A nanobody against a bacterial ArsR-family transcriptional regulator

The starting design is a 120-residue nanobody that lies across helices, strands and loops of its target, a bacterial transcriptional regulator of the ArsR family.

Target: MAASAQARLTRQSPKAAMVFAALGDPTRLALVVRLSDGSRCSIAQLSDGQPLTRQAISKHLRVLEDAHVVRSERAGRENLYVLDPKPIEDLRGYIELVSRQWDAALSRLKFFVEE

Starting design: EVQLVESGGGLVQPGGSLRLSCTTSTSLSSIHRMGWYRQAPGKQRELVASISRSGRTDYADSMKGRFTISRDNARNTVFLEMNNLTTEDTAVYYCNAEVLDDDVETIDYWGQGTQVTVSS

Backbone model:
Amino acid sequence: MAASAQARLTRQSPKAAMVFAALGDPTRLALVVRLSDGSRCSIAQLSDGQPLTRQAISKHLRVLEDAHVVRSERAGRENLYVLDPKPIEDLRGYIELVSRQWDAALSRLKFFVEE
Amino acid sequence: EVQLVESGGGLVQPGGSLRLSCTTSTSLSSIHRMGWYRQAPGKQRELVASISRSGRTDYADSMKGRFTISRDNARNTVFLEMNNLTTEDTAVYYCNAEVLDDDVETIDYWGQGTQVTVSS
């Protein structure tokens, strides 16, 4: 039912907002794209070819980690970053649910006007 | 430099519960990952549970559902709640703090360990 879907969206909004905020930066989106093929990358690898300092990249990675978009994996003494796709998959589901609510509202309007 | 002090170990009967505590000398927000490891006599040290700065938890498969890691940032303390203990859980339990050196290399700090003995 429509009320049930809106209640679910409302419950999901705080987490969705956190992920949107983390992705709302061109540098962070570039890092996500770099990791999107499943690569496990050190900070040196992620910094290579970037105009930013390692320190700046580190701050961006911290934001992504705090939103759970990226996680760290230990390989011996080395720290590697990898994409965690679940927050992005959840965000896609959130957006899709909003879109379906809008489609339903438009369908009700169309029916009303045609009557 | 991070100093770690464990407490809460002891003797417990099979099926019993214990709560381990680990207090750190630095803010938990400055530590990349906190963990509990254990080492039984004649065995290698093994991960029990870990919790990242962002709250992501990881558990060894055999501990899932019985053990819970949590943290209290205000008290700089990480907890391990252990339920339904068996004699196979007898070990020295170590608190671990992983700190990143320039985000490249992991530096480990260890506590002295606390003995957990499960015996009837």

All structures and outcomes here are model predictions, not experimental results. Numbering is sequential along each chain and follows no antibody scheme.

The binder's acidic CDR3 faces several target arginines: Glu98 and Asp108 form salt bridges with Arg74, Asp102 with Arg54, and Glu105 with Arg77. In the same loop, Val104 and Thr106 pair their backbones with target Asn79 and Arg77. CDR1 residues His32 and Arg33 hydrogen-bond to target Ser72, while CDR2 residues Arg53 and Arg56 rest against target Arg62 and Arg71.

Trial 1 is S54K, which reduces predicted binding. The binder's Ser54, in CDR2, only grazes target Glu65, Asp66 and His68. Lysine might seem suited to those acids, but the variant cannot be placed reliably, so serine stays.

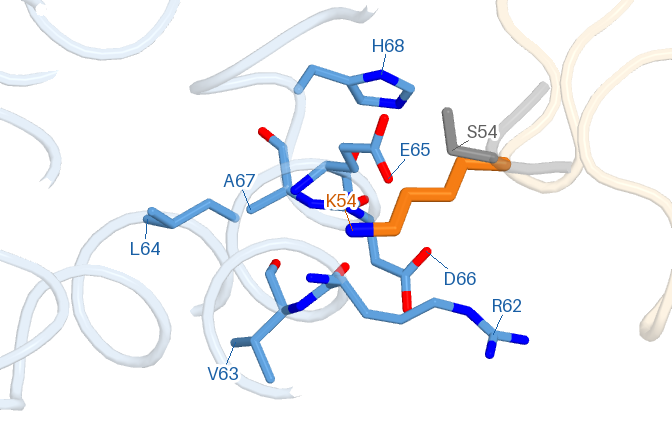
S54K laid onto the earlier pose near target Glu65, Asp66 and His68, with the old side chain gray, the new one orange and target residues blue. Here and below, any dashes link polar atoms that lie close in one sampled model; only those that persist from model to model count as bonds in the text.

In trial 2, the V104L variant's modelled engagement with the target intensifies. The binder's valine makes a backbone hydrogen bond with target Asn79, whereas leucine packs against the target's helical residues Ile43, Arg54 and Ser58. Its longer nonpolar reach probably outweighs the contacts that binder Leu100 and Asp103 give up. This becomes the running best.

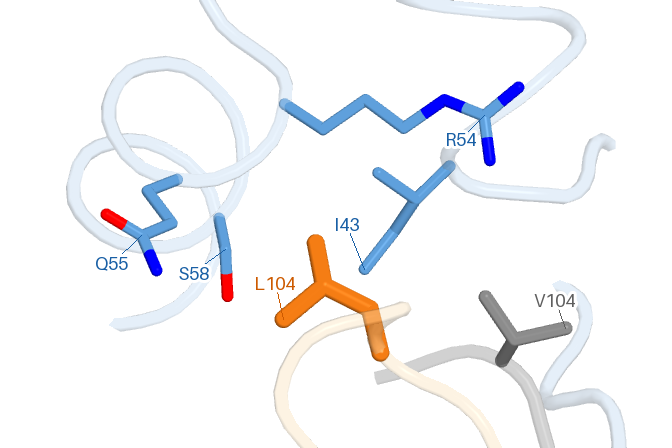
V104L beside target Ile43, Arg54, Gln55 and Ser58.

With E105A, in trial 3, the target is expected to find the binder a far looser partner. Alanine removes the carboxylate that pairs with target Arg77, and no dependable pose emerges. That pairing seems to matter more than any repulsion from nearby target Glu78, and glutamate is kept.

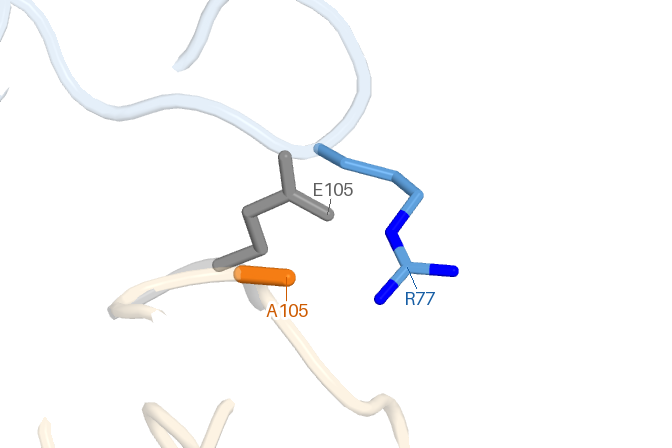
E105A laid onto the earlier pose beside target Arg77.

Next to the running best, the D103S variant of trial 4 is predicted to bind far worse. The binder's Asp103 by now only brushes target Arg54, and the serine variant has no clear placement. Lost negative charge may contribute, but the contacts do not explain so large a drop. Aspartate stays.

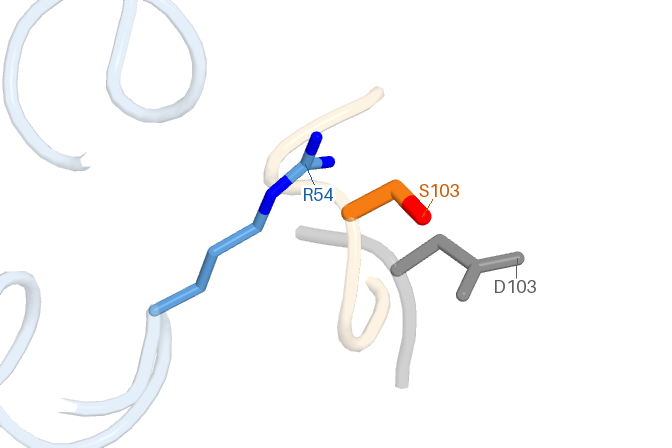
D103S laid onto the earlier pose beside target Arg54.

Trial 5 tests T106I, and the computed verdict is a gain. Isoleucine keeps threonine's backbone pairing with target Arg77, gives up a hydrogen bond to Asn79, and extends its packing from Arg74 and Arg77 to Glu78 and Asn79. Binder His32 and Leu100 also settle against that asparagine. The carbon portions of these polar target residues plausibly offer a good surface for a nonpolar side chain. The replacement is carried forward with Leu104.

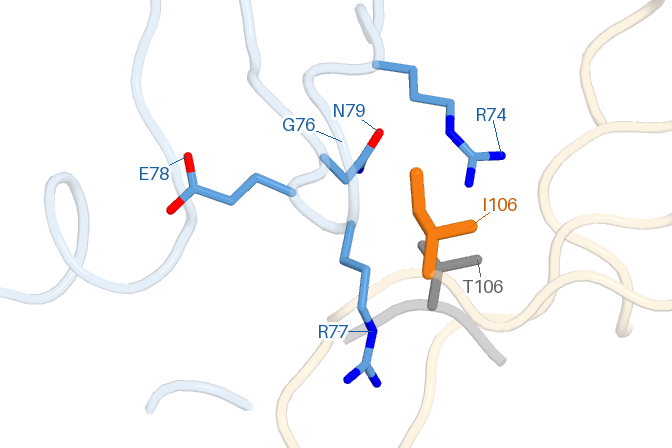
T106I among target Arg74, Arg77, Glu78 and Asn79.

What S54Q does in trial 6 is sharply reduce predicted binding. Where serine makes little contact, glutamine lies against target Glu65 and hydrogen-bonds to Asp66, but binder Asp101 loses its salt bridge to target Arg77. Fitting the longer side chain may disturb the interface elsewhere, and it is dropped.

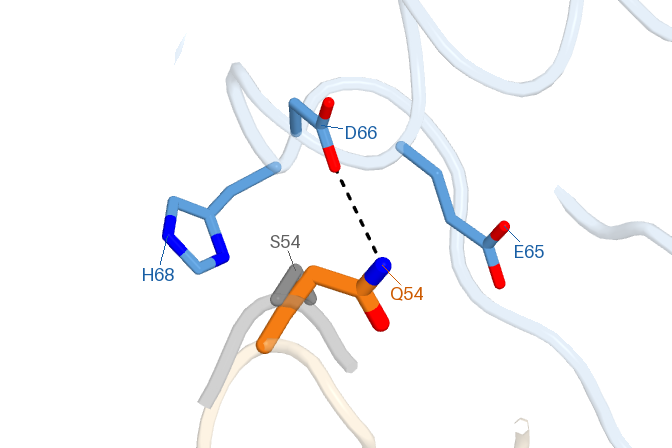
S54Q beside target Glu65, Asp66 and His68.

In trial 7, the S54F variant's modelled engagement fades steeply. An aromatic ring replaces the small hydroxyl near target Glu65, Asp66 and His68, and the pose becomes uncertain. Charged, polar and aromatic replacements have all fared worse than serine, suggesting that size is the difficulty. The running best stands.

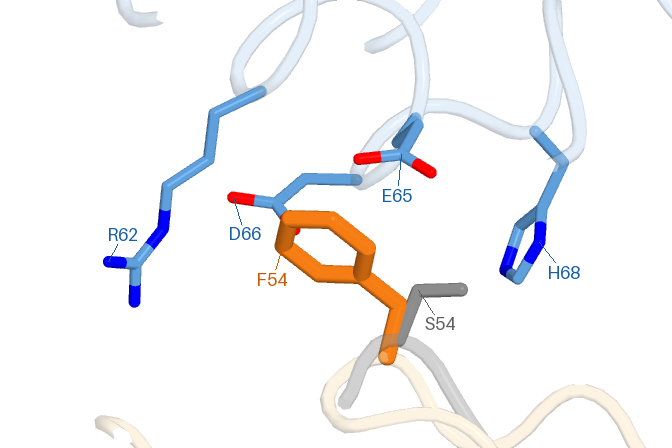
S54F laid onto the earlier pose near target Arg62, Glu65, Asp66 and His68.

If R33I/E105D is built in, as in trial 8, the binder is predicted to be a much looser partner. Binder Arg33 hydrogen-bonds to the backbone of target Ser72, which an isoleucine side chain cannot do, and aspartate shortens the acid that reaches target Arg77. With no trustworthy pose, this trial cannot divide the loss between them. Neither is kept.

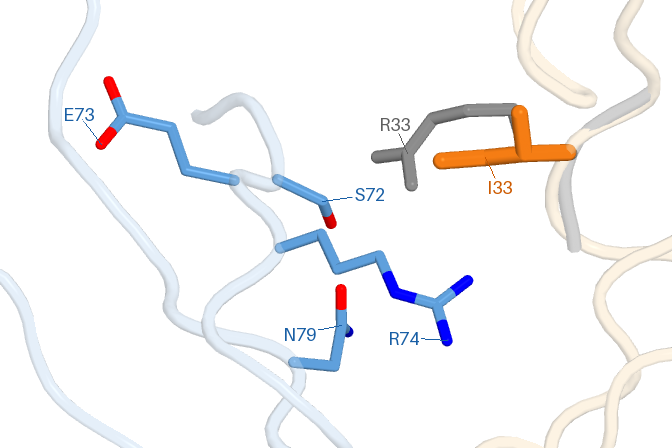
R33I laid onto the earlier pose near target Ser72, Glu73, Arg74 and Asn79.

Compared with the running best, the D101E variant of trial 9 is computed to bind about equally well. The aspartate's salt bridge to target Arg77 disappears and glutamate finds no lasting partner, while binder Asp103 regains contact with target Ile43 and Ser58. These shifts may offset each other. The running best keeps Asp101.

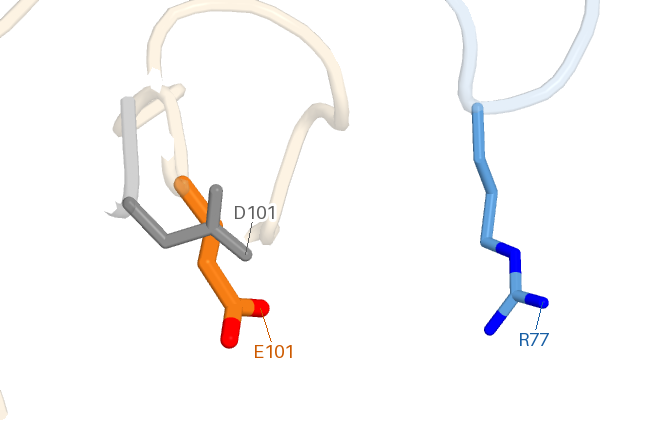
D101E near target Arg77.

For S54N/I106Y, trial 10, the predicted verdict is a loss. Asparagine goes beyond serine's light touch, bonding to the backbone of target Glu65 and leaning on His68. Tyrosine keeps isoleucine's packing partners and adds a hydrogen bond to target Asn79. However, binder His32 leaves that asparagine for target Ser72, and binder Arg33 loses its bond to the Ser72 backbone. The added bulk may unsettle CDR1, though either replacement could be responsible. Both are set aside.

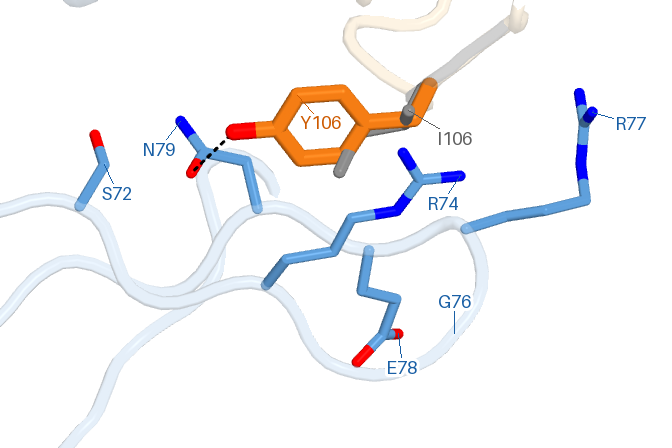
I106Y among target Ser72, Arg74, Arg77, Glu78 and Asn79.

The effect of S29N/E98D in trial 11 is to lower predicted binding. Binder position 29, previously without a stable contact, gains a hydrogen bond from its backbone to target Arg62. Asp98 keeps the salt bridge with target Arg74 but loses glutamate's packing against it. The shorter acid is a plausible cause, although it is not tested alone, and the pair is not retained.

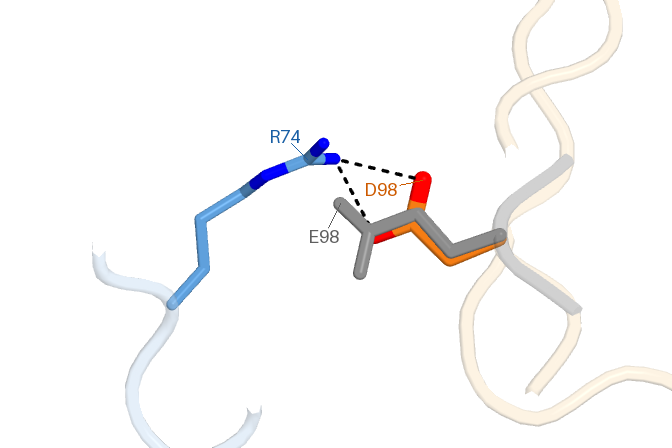
E98D beside target Arg74.

In trial 12, the R33G variant's computed engagement falls away badly. Glycine removes the side chain that reaches the backbone of target Ser72, and no reliable pose remains. The arginine may anchor CDR1 to this target strand, and glycine may also loosen the loop. Arginine stays.

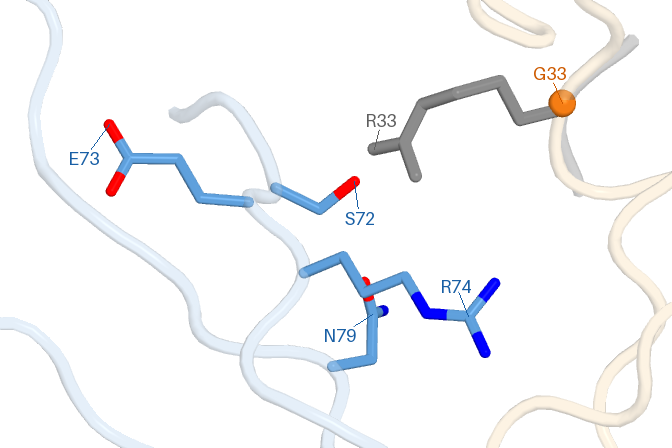
R33G near target Ser72, Glu73, Arg74 and Asn79.

Given E105D alone, in trial 13, the target is expected to find a far looser partner. Aspartate still touches target Arg77 but no longer forms glutamate's salt bridge. Together with the alanine result, this suggests that the position needs both charge and reach. Glutamate is retained.

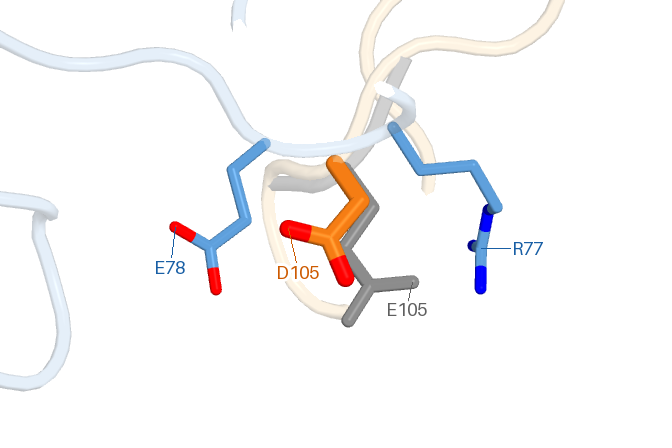
E105D beside target Arg77 and Glu78.

Against the running best, the R56Q/D108K variant of trial 14 is predicted to bind much worse. Glutamine cannot keep binder Arg56's salt bridge to target Asp84, and lysine puts a positive charge where binder Asp108 pairs with target Arg74. The charge reversal is a natural suspect, but the pose is uncertain and neither replacement is isolated. Both are discarded.

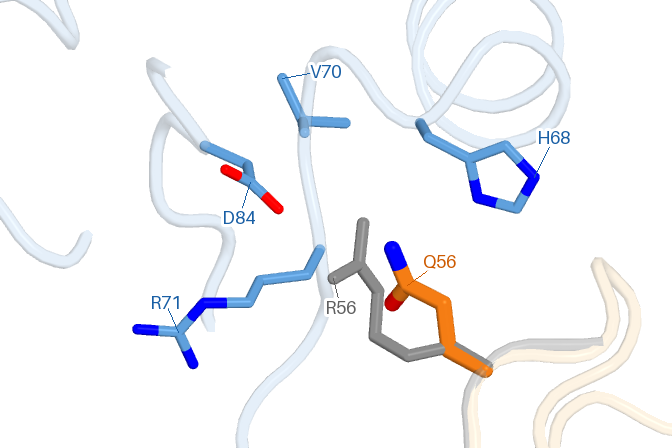
R56Q laid onto the earlier pose near target His68, Val70, Arg71 and Asp84.

Trial 15 tests R53M, and the modelled verdict is a loss. Methionine keeps the packing against target Arg62 and removes a close pairing of positive charges, while binder His32 and Arg33 gain hydrogen bonds to target Ser72. These contacts do not account for the decline. Arginine remains.

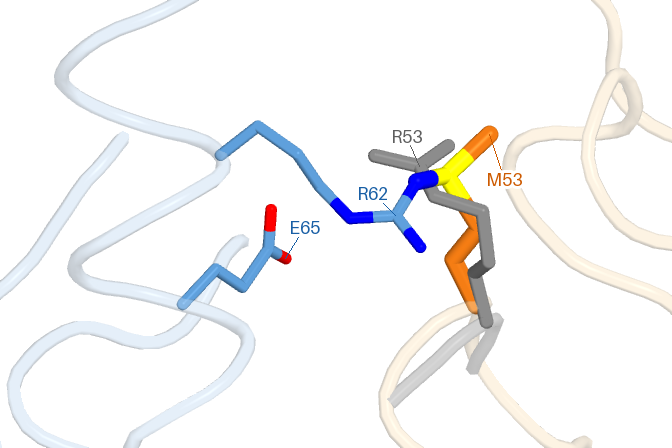
R53M beside target Arg62 and Glu65.

What S52A/R56Y does in trial 16 is boost predicted binding. Binder position 52 has no persistent target contact as either serine or alanine. Tyr56 stays against target Arg71, giving up arginine's salt bridge to Asp84 and its hydrogen bond to the His68 backbone. A neutral ring may suit Arg71 better than another positive charge does, though alanine could contribute through loop shape. Both replacements enter the running best.

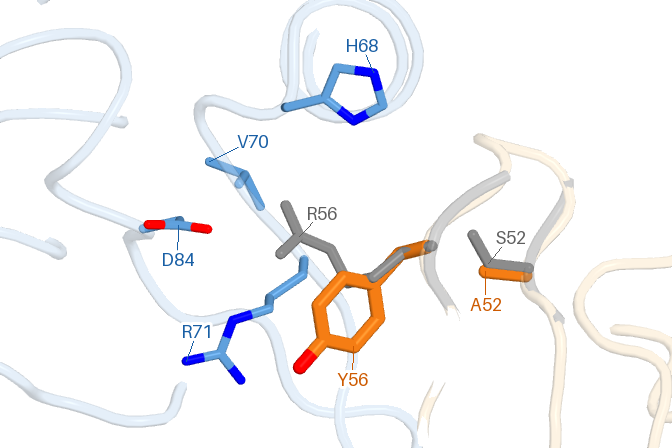
S52A/R56Y with target His68, Val70, Arg71 and Asp84.

The best design overall carries S52A/R56Y/V104L/T106I. It is predicted to bind far better than the start, and its interface is modelled with moderate confidence.

Final design: EVQLVESGGGLVQPGGSLRLSCTTSTSLSSIHRMGWYRQAPGKQRELVASIARSGYTDYADSMKGRFTISRDNARNTVFLEMNNLTTEDTAVYYCNAEVLDDDLEIIDYWGQGTQVTVSS

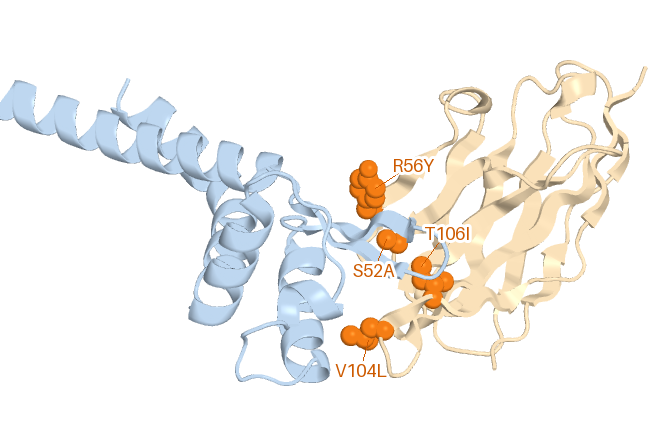
The final complex, with the target pale blue, the binder pale orange and side chains that differ from the start as orange spheres.

Against this target, the predictions favor a CDR3 that combines nonpolar packing with well-placed acids: Leu104 against target Ile43, Ile106 against target Arg74 and Arg77 through Asn79, and Glu98 and Asp108 paired with target Arg74. They also favor keeping binder Asp103 and Glu105, although neither shows a steady contact in the final model. In CDR1, His32 meets target Asn79, and Arg33 supplies a long hydrogen-bond donor for the target's Ser72 backbone. In CDR2, they favor Arg53, which ends up paired with target Asp66, a small serine at 54, and Tyr56 against target Arg71, tested only together with Ala52. The changes to avoid are enlarging binder position 54, replacing Arg33, removing the acid at 103, and shortening or removing the acid at 105.